# Fitting a Minibinder to Acyl Carrier Protein

The target was a bacterial acyl carrier protein: MSEVLTLDVVMDGLVGIVRDIAGVDVEPGPERGELSFTDDLDIDSLSMVEVVVAAEDEFMVTVPDAQIPKLVTLGDAAAYIHGEIVRTAK

The starting design was a minibinder of 92 residues: SPRRRYREVKAFFRENPTPAGMDELGRKLAPLLRGFFPEEAAIPLYSRFLRIKKMAMEGDEAFRAEMERFLEDLLAAVIREIAASGLSSANN

This is the structural model for those sequences.
Amino acid sequence: MSEVLTLDVVMDGLVGIVRDIAGVDVEPGPERGELSFTDDLDIDSLSMVEVVVAAEDEFMVTVPDAQIPKLVTLGDAAAYIHGEIVRTAK
Amino acid sequence: SPRRRYREVKAFFRENPTPAGMDELGRKLAPLLRGFFPEEAAIPLYSRFLRIKKMAMEGDEAFRAEMERFLEDLLAAVIREIAASGLSSANN
């Protein structure tokens, strides 16, 4: 049985977390990954910590503190989290 | 002032050492971190706090001991930032 979530499922979860923390609805579509947390979603560094901690809980992954500033866009965060899900699926 | 803010955070936790108290404490801690610490110092402090809060929400009684250790380290961090900024410590 496959237990590996898809990138789209990870992205959908992140969109939900962003809505809960920042009150911003992200339009569906392939360009969601280009949205910047700071510039497009008005999420500052401490709010980004909240997003990451919520994502860790939802997806059962770990994101080192040093990684957090490197997750500039929704796509960056989704790709990192999905990669961790795949890496730890064994 | 950052020392006064620190004392408010510490006092609030000691009066409210409960999961609900940890939730409210975040609203007191975030302005201190946003207003006084550079990003590279604020991120790990807030990350650590949120993980302790998660312990509390999950019923892990160790959260209180972790929070006491966090408060000690937060005070040290506040003192370091005051010294780096050149502010007098006489008032706080």
């Amino acid at each position: 049985m496959s237990e590996v979530l898809t990138l789209d499922v990870v992205m959908d979860g992140l969109v939900g977390i962003v809505r809960d923390i920042a009150g911003v609805d992200v339009e569906p579509g392939p360009e969601r990954g280009e949205l910047s947390f700071t510039d497009d979603l008005d999420i500052d560094s401490l709010s980004m910590v909240e997003v990451v901690v919520a994502a860790e809980d939802e997806f059962m992954v770990t994101v080192p503190d040093a990684q957090i500033p490197k997750l500039v866009t929704l796509g960056d965060a989704a790709a990192y989290i999905h990669g961790e899900i795949v890496r730890t699926a064994k | 002032s950052p020392r006064r803010r620190y004392r408010e955070v510490k006092a609030f936790f000691r009066e409210n050492p409960t999961p609900a108290g940890m939730d409210e404490l975040g609203r007191k801690l975030a302005p201190l971190l946003r207003g006084f610490f550079p990003e590279e110092a604020a991120i790990p402090l807030y990350s650590r706090f949120l993980r302790i809060k998660k312990m509390a929400m999950e019923g892990d009684e160790a959260f209180r001991a972790e929070m006491e250790r966090f408060l000690e380290d937060l005070l040290a961090a506040v003192i370091r930032e005051i010294a780096a900024s050149g502010l007098s410590s006489a008032n706080n």

The site was a largely helical surface of the target. Its nonpolar residues Leu46, Val49, Val53, Ile68 and Pro69 lay among Ser45, Ser47 and the acidic Asp44, Glu50, Glu56, Asp57 and Asp65. The binder faced this surface mainly with helix 3, along with part of helix 2.

Each candidate was made from the best design so far and compared with it. All structures and effects came from computational prediction, and none was measured.

## The two ends of helix 3

The first candidate carried Lys54Ala. Binder Lys54, on helix 3, had rested against target Asp57 and formed a salt bridge with it. The predicted effect was strongly negative. Alanine made no lasting contact with the target, and binder Ile43 lost touch with target Ser45. A methyl group has neither the reach nor the charge of lysine, so the missing ion pair was the likely cause.

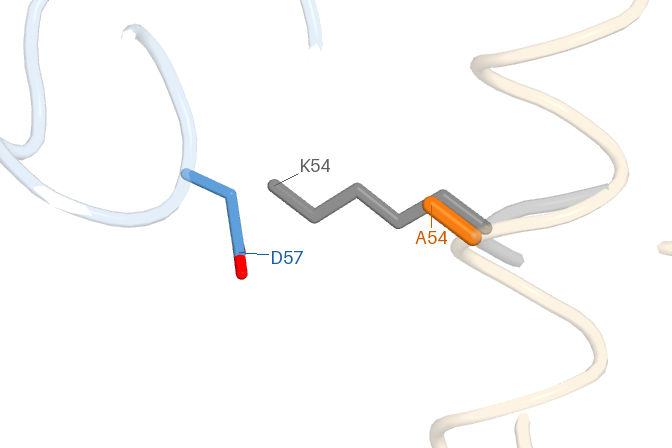
Binder mutation Lys54Ala beside target Asp57, with the old side chain in gray, the new one in orange and the target residue in blue. Each close-up shows one of several predicted models, with close polar atoms joined by dashes; some don't hold up in repeat predictions, and the text doesn't count them.

Glu39Arg/Ile43Asn altered the beginning of the same helix, where binder Glu39 had touched target Ser45, and Ile43 had lain against target Ser45, Val49 and Pro69. This candidate came out far behind in the prediction. It could not be placed reliably on the target, so its contacts were unknown. A polar amide may have been a poor substitute for isoleucine on a partly nonpolar surface, but the charge reversal could also have contributed.

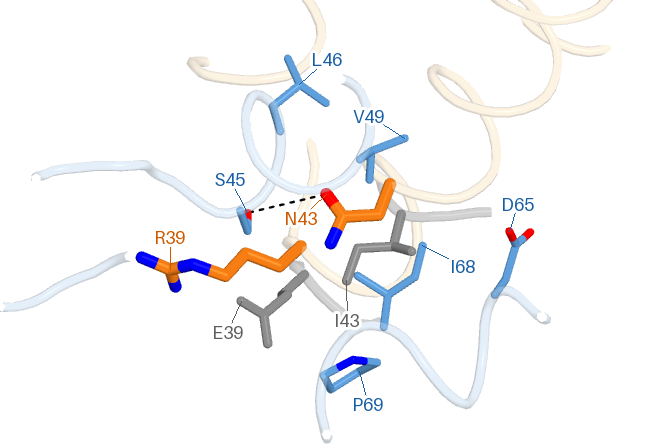
Binder mutations Glu39Arg/Ile43Asn, with target residues including Ser45, Val49 and Pro69.

Lys54Gln put a long, neutral side chain in place of the binder lysine that paired with target Asp57. It was predicted to weaken binding greatly. Glutamine only grazed target Val53 and Asp57. Taken with the alanine result, this suggested that the position needed a positive charge, and that polarity alone was insufficient.

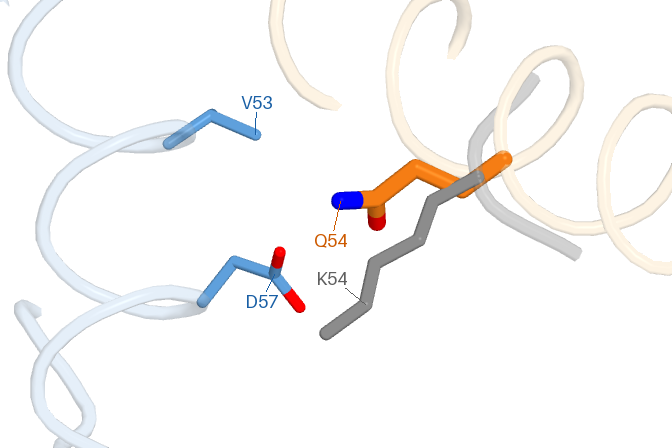
Binder mutation Lys54Gln, with target Val53 and Asp57.

## Positions outside the contact surface

Glu40Met changed a helix 3 residue that had no persistent contact with the target. Predicted binding was essentially unchanged, and the mutation was not kept. Methionine found no partner either, which probably explained why exchanging a charged side chain for a nonpolar one mattered so little.

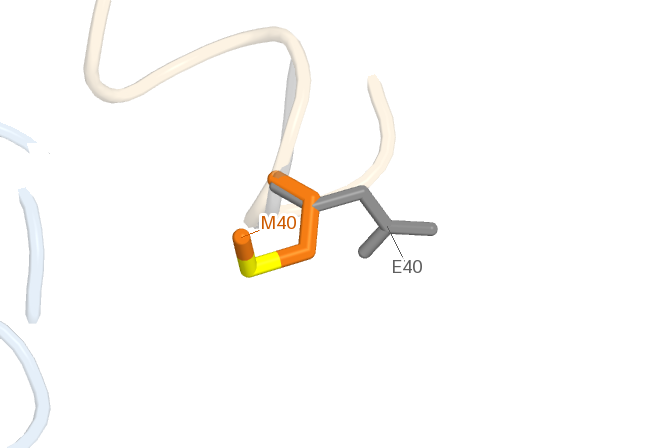
Binder mutation Glu40Met, with no target residue near enough to show.

Lys10Ala/Ser89Pro combined a mutation in binder helix 1 with one in the loop near the C terminus. Neither original residue had engaged the target. The candidate came out ahead in the prediction and became the best design so far, so both mutations were carried forward. The new residues also lacked steady target contacts, leaving the gain unexplained. Alanine favors helices and proline restricts a loop, so an effect on the binder's own structure was possible, though neither could be credited separately.

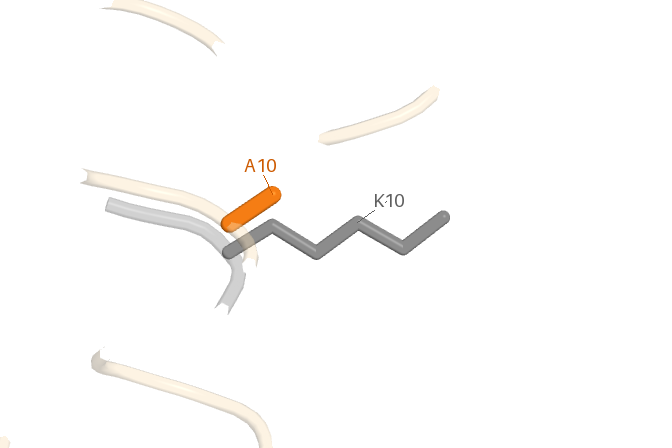
Binder mutation Lys10Ala, with no target residue close enough to appear.

## The middle of helix 3

Tyr46Trp/Ser47Arg enlarged two central binder residues. Tyr46 had packed against target Leu46, Val49 and Glu50 and hydrogen bonded to that glutamate, while binder Ser47 had hydrogen bonded to target Asp65. The predicted effect was about neutral, and the pair was set aside.

Tryptophan kept the same packing partners and made a hydrogen bond to the backbone of target Leu46. Arginine formed salt bridges with target Glu56 and Asp65 and a hydrogen bond to the backbone of target Val63. However, binder Arg51 lost its bridge to target Glu56, binder Arg34 lost its hydrogen bond to target Ser47, and binder Ile43 traded target Ser45 for Asp65. Gains and losses may have canceled, with one arginine taking over the other's partner.

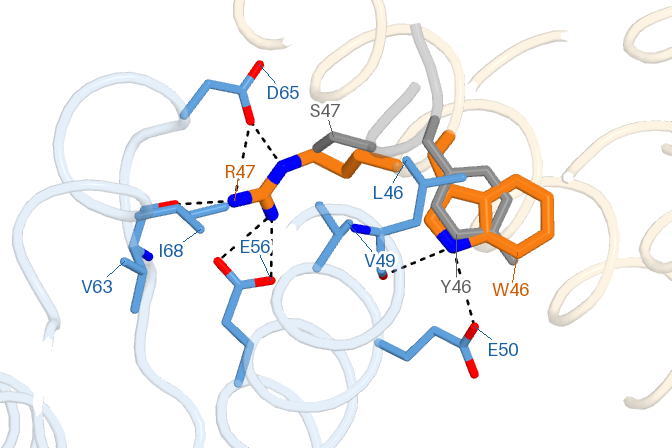
Binder mutations Tyr46Trp/Ser47Arg, with target residues including Leu46, Glu50, Glu56, Val63 and Asp65.

The next candidate was Ile43Val/Ser47Met. In the best design so far, binder Ile43 touched target Ser45 and Val49, and binder Ser47 bonded to target Asp65. The result was a much poorer predicted binder. Valine reached only Val49, while methionine settled against target Val49, Val53 and Ile68 without replacing the hydrogen bond. The added nonpolar contact apparently could not make up for the smaller residue at 43, the lost polar bond, or both.

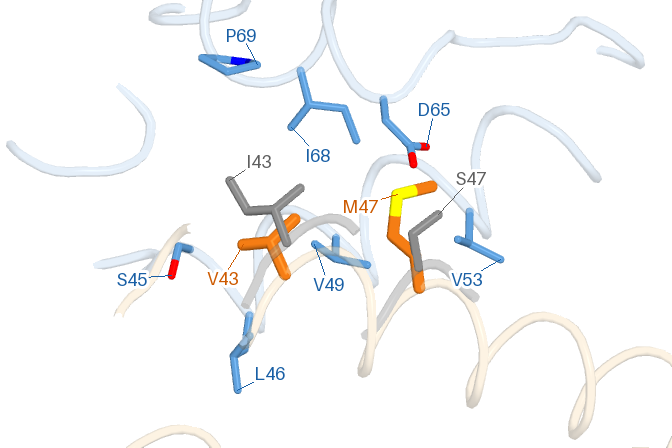
Binder mutations Ile43Val/Ser47Met, with target residues including Ser45, Val49, Val53, Asp65 and Ile68.

Glu39Ile/Arg51Lys replaced the binder glutamate next to target Ser45 and the arginine that bridged to target Glu56. Together the mutations were expected to hurt binding. Isoleucine still touched Ser45, but lysine held no steady target contact, and binder Ile43 shifted from target Ser45 to Asp65. Lysine preserves the charge but is shorter and lacks arginine's broad guanidinium group, which may have cost the salt bridge. Its effect was not isolated, however.

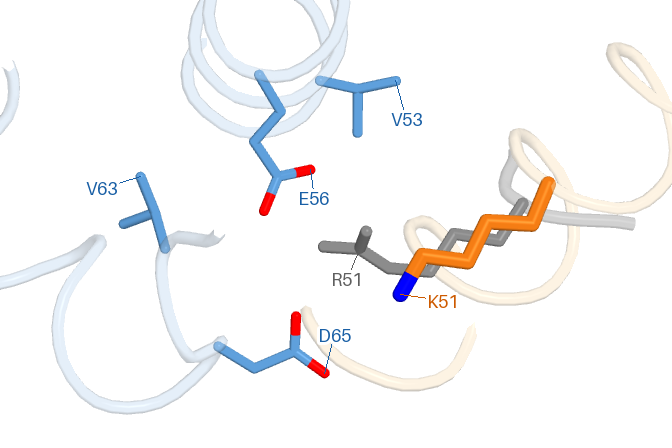
Binder mutation Arg51Lys, with target Val53, Glu56, Val63 and Asp65.

## Around target Asp44, Ser45 and Leu46

Arg34Ser/Pro44Asn spanned binder helices 2 and 3. Arg34 had formed a salt bridge with target Asp44, leaned on target Leu46 and hydrogen bonded to target Ser47, whereas Pro44 had only brushed target Asp65. The prediction put this candidate far behind. Asparagine gained a hydrogen bond to Asp65, but serine kept just a glancing contact with Leu46, and binder Ile43 parted from target Ser45. Losing the arginine's interactions plausibly outweighed the new bond, although removing proline might also have disturbed the helix.

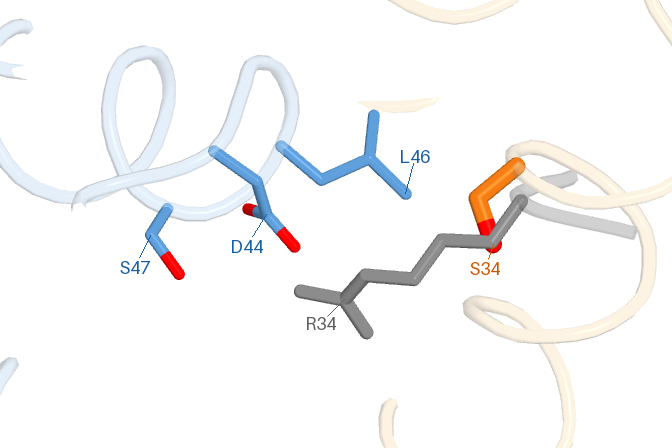
Binder mutation Arg34Ser, with target Asp44, Leu46 and Ser47.

Glu39Lys/Tyr46Arg introduced positive charges where binder Glu39 had met target Ser45 and where Tyr46 had covered target Leu46, Val49 and Glu50. The pair was predicted to weaken binding severely. No dependable arrangement of the complex emerged. One possibility was that arginine could not stand in for an aromatic ring over nonpolar residues, even on an acidic target, but either mutation could have been responsible.

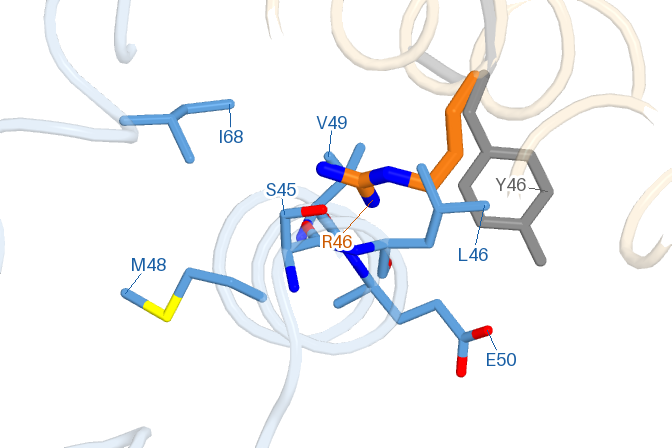
Binder mutation Tyr46Arg, overlaid on the earlier design's pose, with target residues including Leu46, Val49 and Glu50.

Arg34Gln changed only the binder arginine that contacted target Asp44, Leu46 and Ser47. Its predicted effect was negative. Glutamine still lay against Leu46, but the salt bridge and hydrogen bond disappeared, as did the contact between binder Ile43 and target Ser45. This single mutation suggested that the arginine's charged tip contributed something beyond the packing of its long stem.

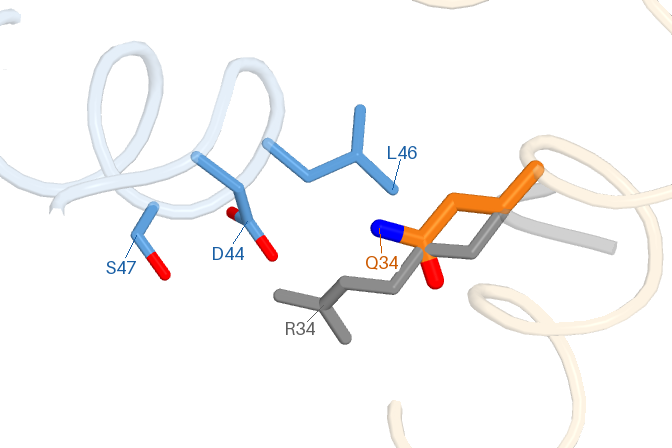
Binder mutation Arg34Gln, with target Asp44, Leu46 and Ser47.

In Ile43His/Pro44Asn, the binder residues replaced were the isoleucine lying on target Ser45 and Val49 and the proline at the edge of target Asp65. This candidate was a far poorer predicted binder. Its position on the target was too uncertain to assign contacts. Histidine, like asparagine and valine before it, may have lacked the nonpolar bulk or shape of isoleucine, though each of these substitutions came with a second mutation.

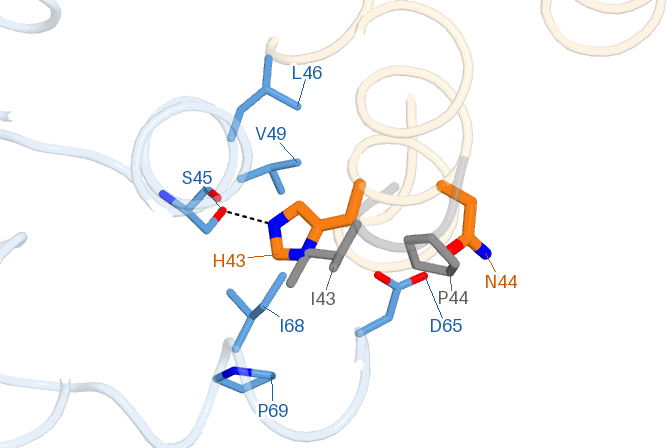
Binder mutations Ile43His/Pro44Asn, with target residues including Ser45, Val49 and Asp65.

## The rim of the interface

Glu39Arg/Lys54Phe changed the binder residue touching target Ser45 and the one bridging to target Asp57. The combination was expected to hurt binding greatly. Arginine maintained the Ser45 contact, and phenylalanine lay against target Val53 and Asp57, but the salt bridge was gone. Although the mutation at 39 may have played a part, the result agreed with both earlier neutral replacements of Lys54: the aspartate seemed to need a charged partner.

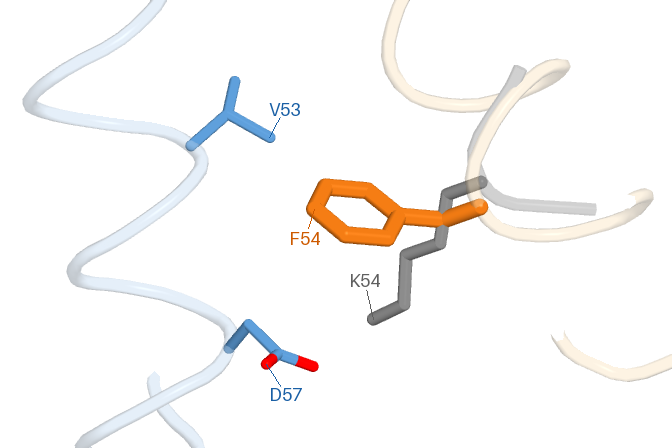
Binder mutation Lys54Phe, with target Val53 and Asp57.

Met55Arg altered the next residue along binder helix 3, a methionine with no sustained target contact. The mutation was predicted to strengthen binding, and it joined Lys10Ala/Ser89Pro in the best design so far. Arginine made no steady contact either, so direct interactions did not explain the gain. Longer-range attraction to the acidic target surface was one possible reason.

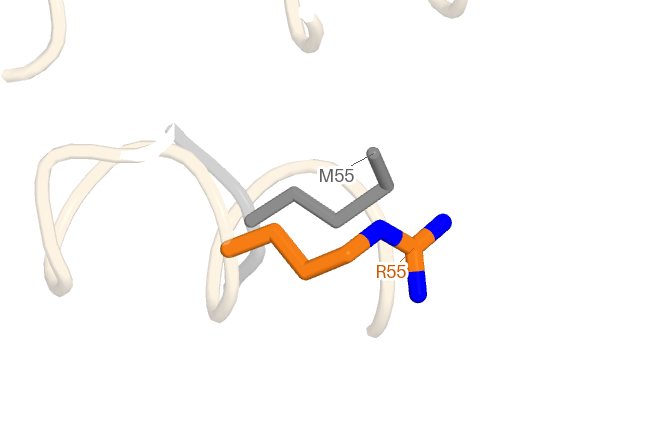
Binder mutation Met55Arg, with no target residue near enough to draw.

Ala42Pro lay early in binder helix 3, where alanine had lightly touched target Leu46. The candidate came out behind in the prediction. Proline packed against Leu46, binder Glu40 reached target Pro69, and binder Glu39 gained a backbone hydrogen bond to target Ser45. Meanwhile, both Glu39 and Ile43 of the binder stopped packing against that serine. The rigid proline may have reshaped the start of the helix into a less favorable fit despite the new contacts.

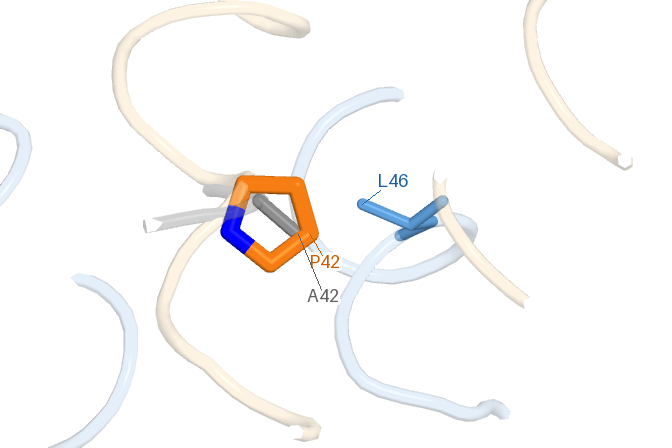
Binder mutation Ala42Pro, with target Leu46.

Glu58Ala/Ile79Pro replaced a helix 3 glutamate lying near the like charge of target Asp57, together with a helix 4 isoleucine that had no steady target contact. The candidate came out about level in the prediction and was not adopted. Neither new residue engaged the target. Relief of charge repulsion might have been offset by placing proline in a helix, or both mutations might have mattered little.

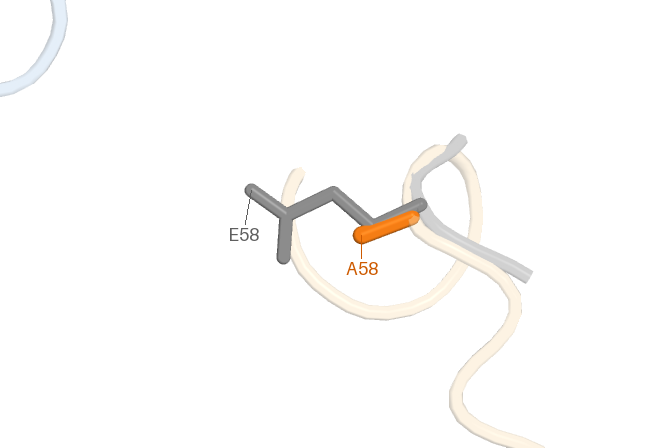
Binder mutation Glu58Ala, with no target residue close enough to be shown.

## The interface as a whole

The best design overall carried Lys10Ala/Met55Arg/Ser89Pro. It was a far better predicted binder than the starting design, and its interface was modelled with confidence, although none of the three new residues steadily touched the target.

Its sequence was: SPRRRYREVAAFFRENPTPAGMDELGRKLAPLLRGFFPEEAAIPLYSRFLRIKKRAMEGDEAFRAEMERFLEDLLAAVIREIAASGLSPANN

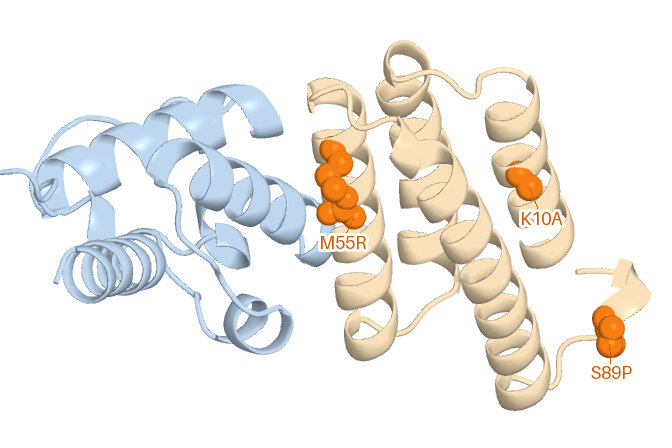
The final complex, with the target in pale blue, the binder in pale orange and the side chains of Lys10Ala/Met55Arg/Ser89Pro as orange spheres.

The predictions favored a nonpolar center flanked by well-placed positive charges. In the center, binder Ile43, Tyr46 and Leu50 covered target Leu46, Val49 and Val53. Paired mutations pointed toward isoleucine at 43 and an aromatic ring at 46, while Leu50 was never varied. Binder position 47 appeared to suit a polar side chain able to bond with target Asp65.

Around this center, binder Arg34, Arg51 and Lys54 paired with target Asp44, Glu56 and Asp57, respectively. Single mutations gave the clearest support for keeping Lys54 and Arg34, and the case for arginine at 51 was less direct. The predictions disfavored neutral replacements at 34 and 54, as well as proline at 42. Every candidate that changed Glu39 also fell behind, though always with another mutation present. What they favored was keeping the existing packing and salt bridges intact while adjusting positions outside direct contact, such as arginine at 55.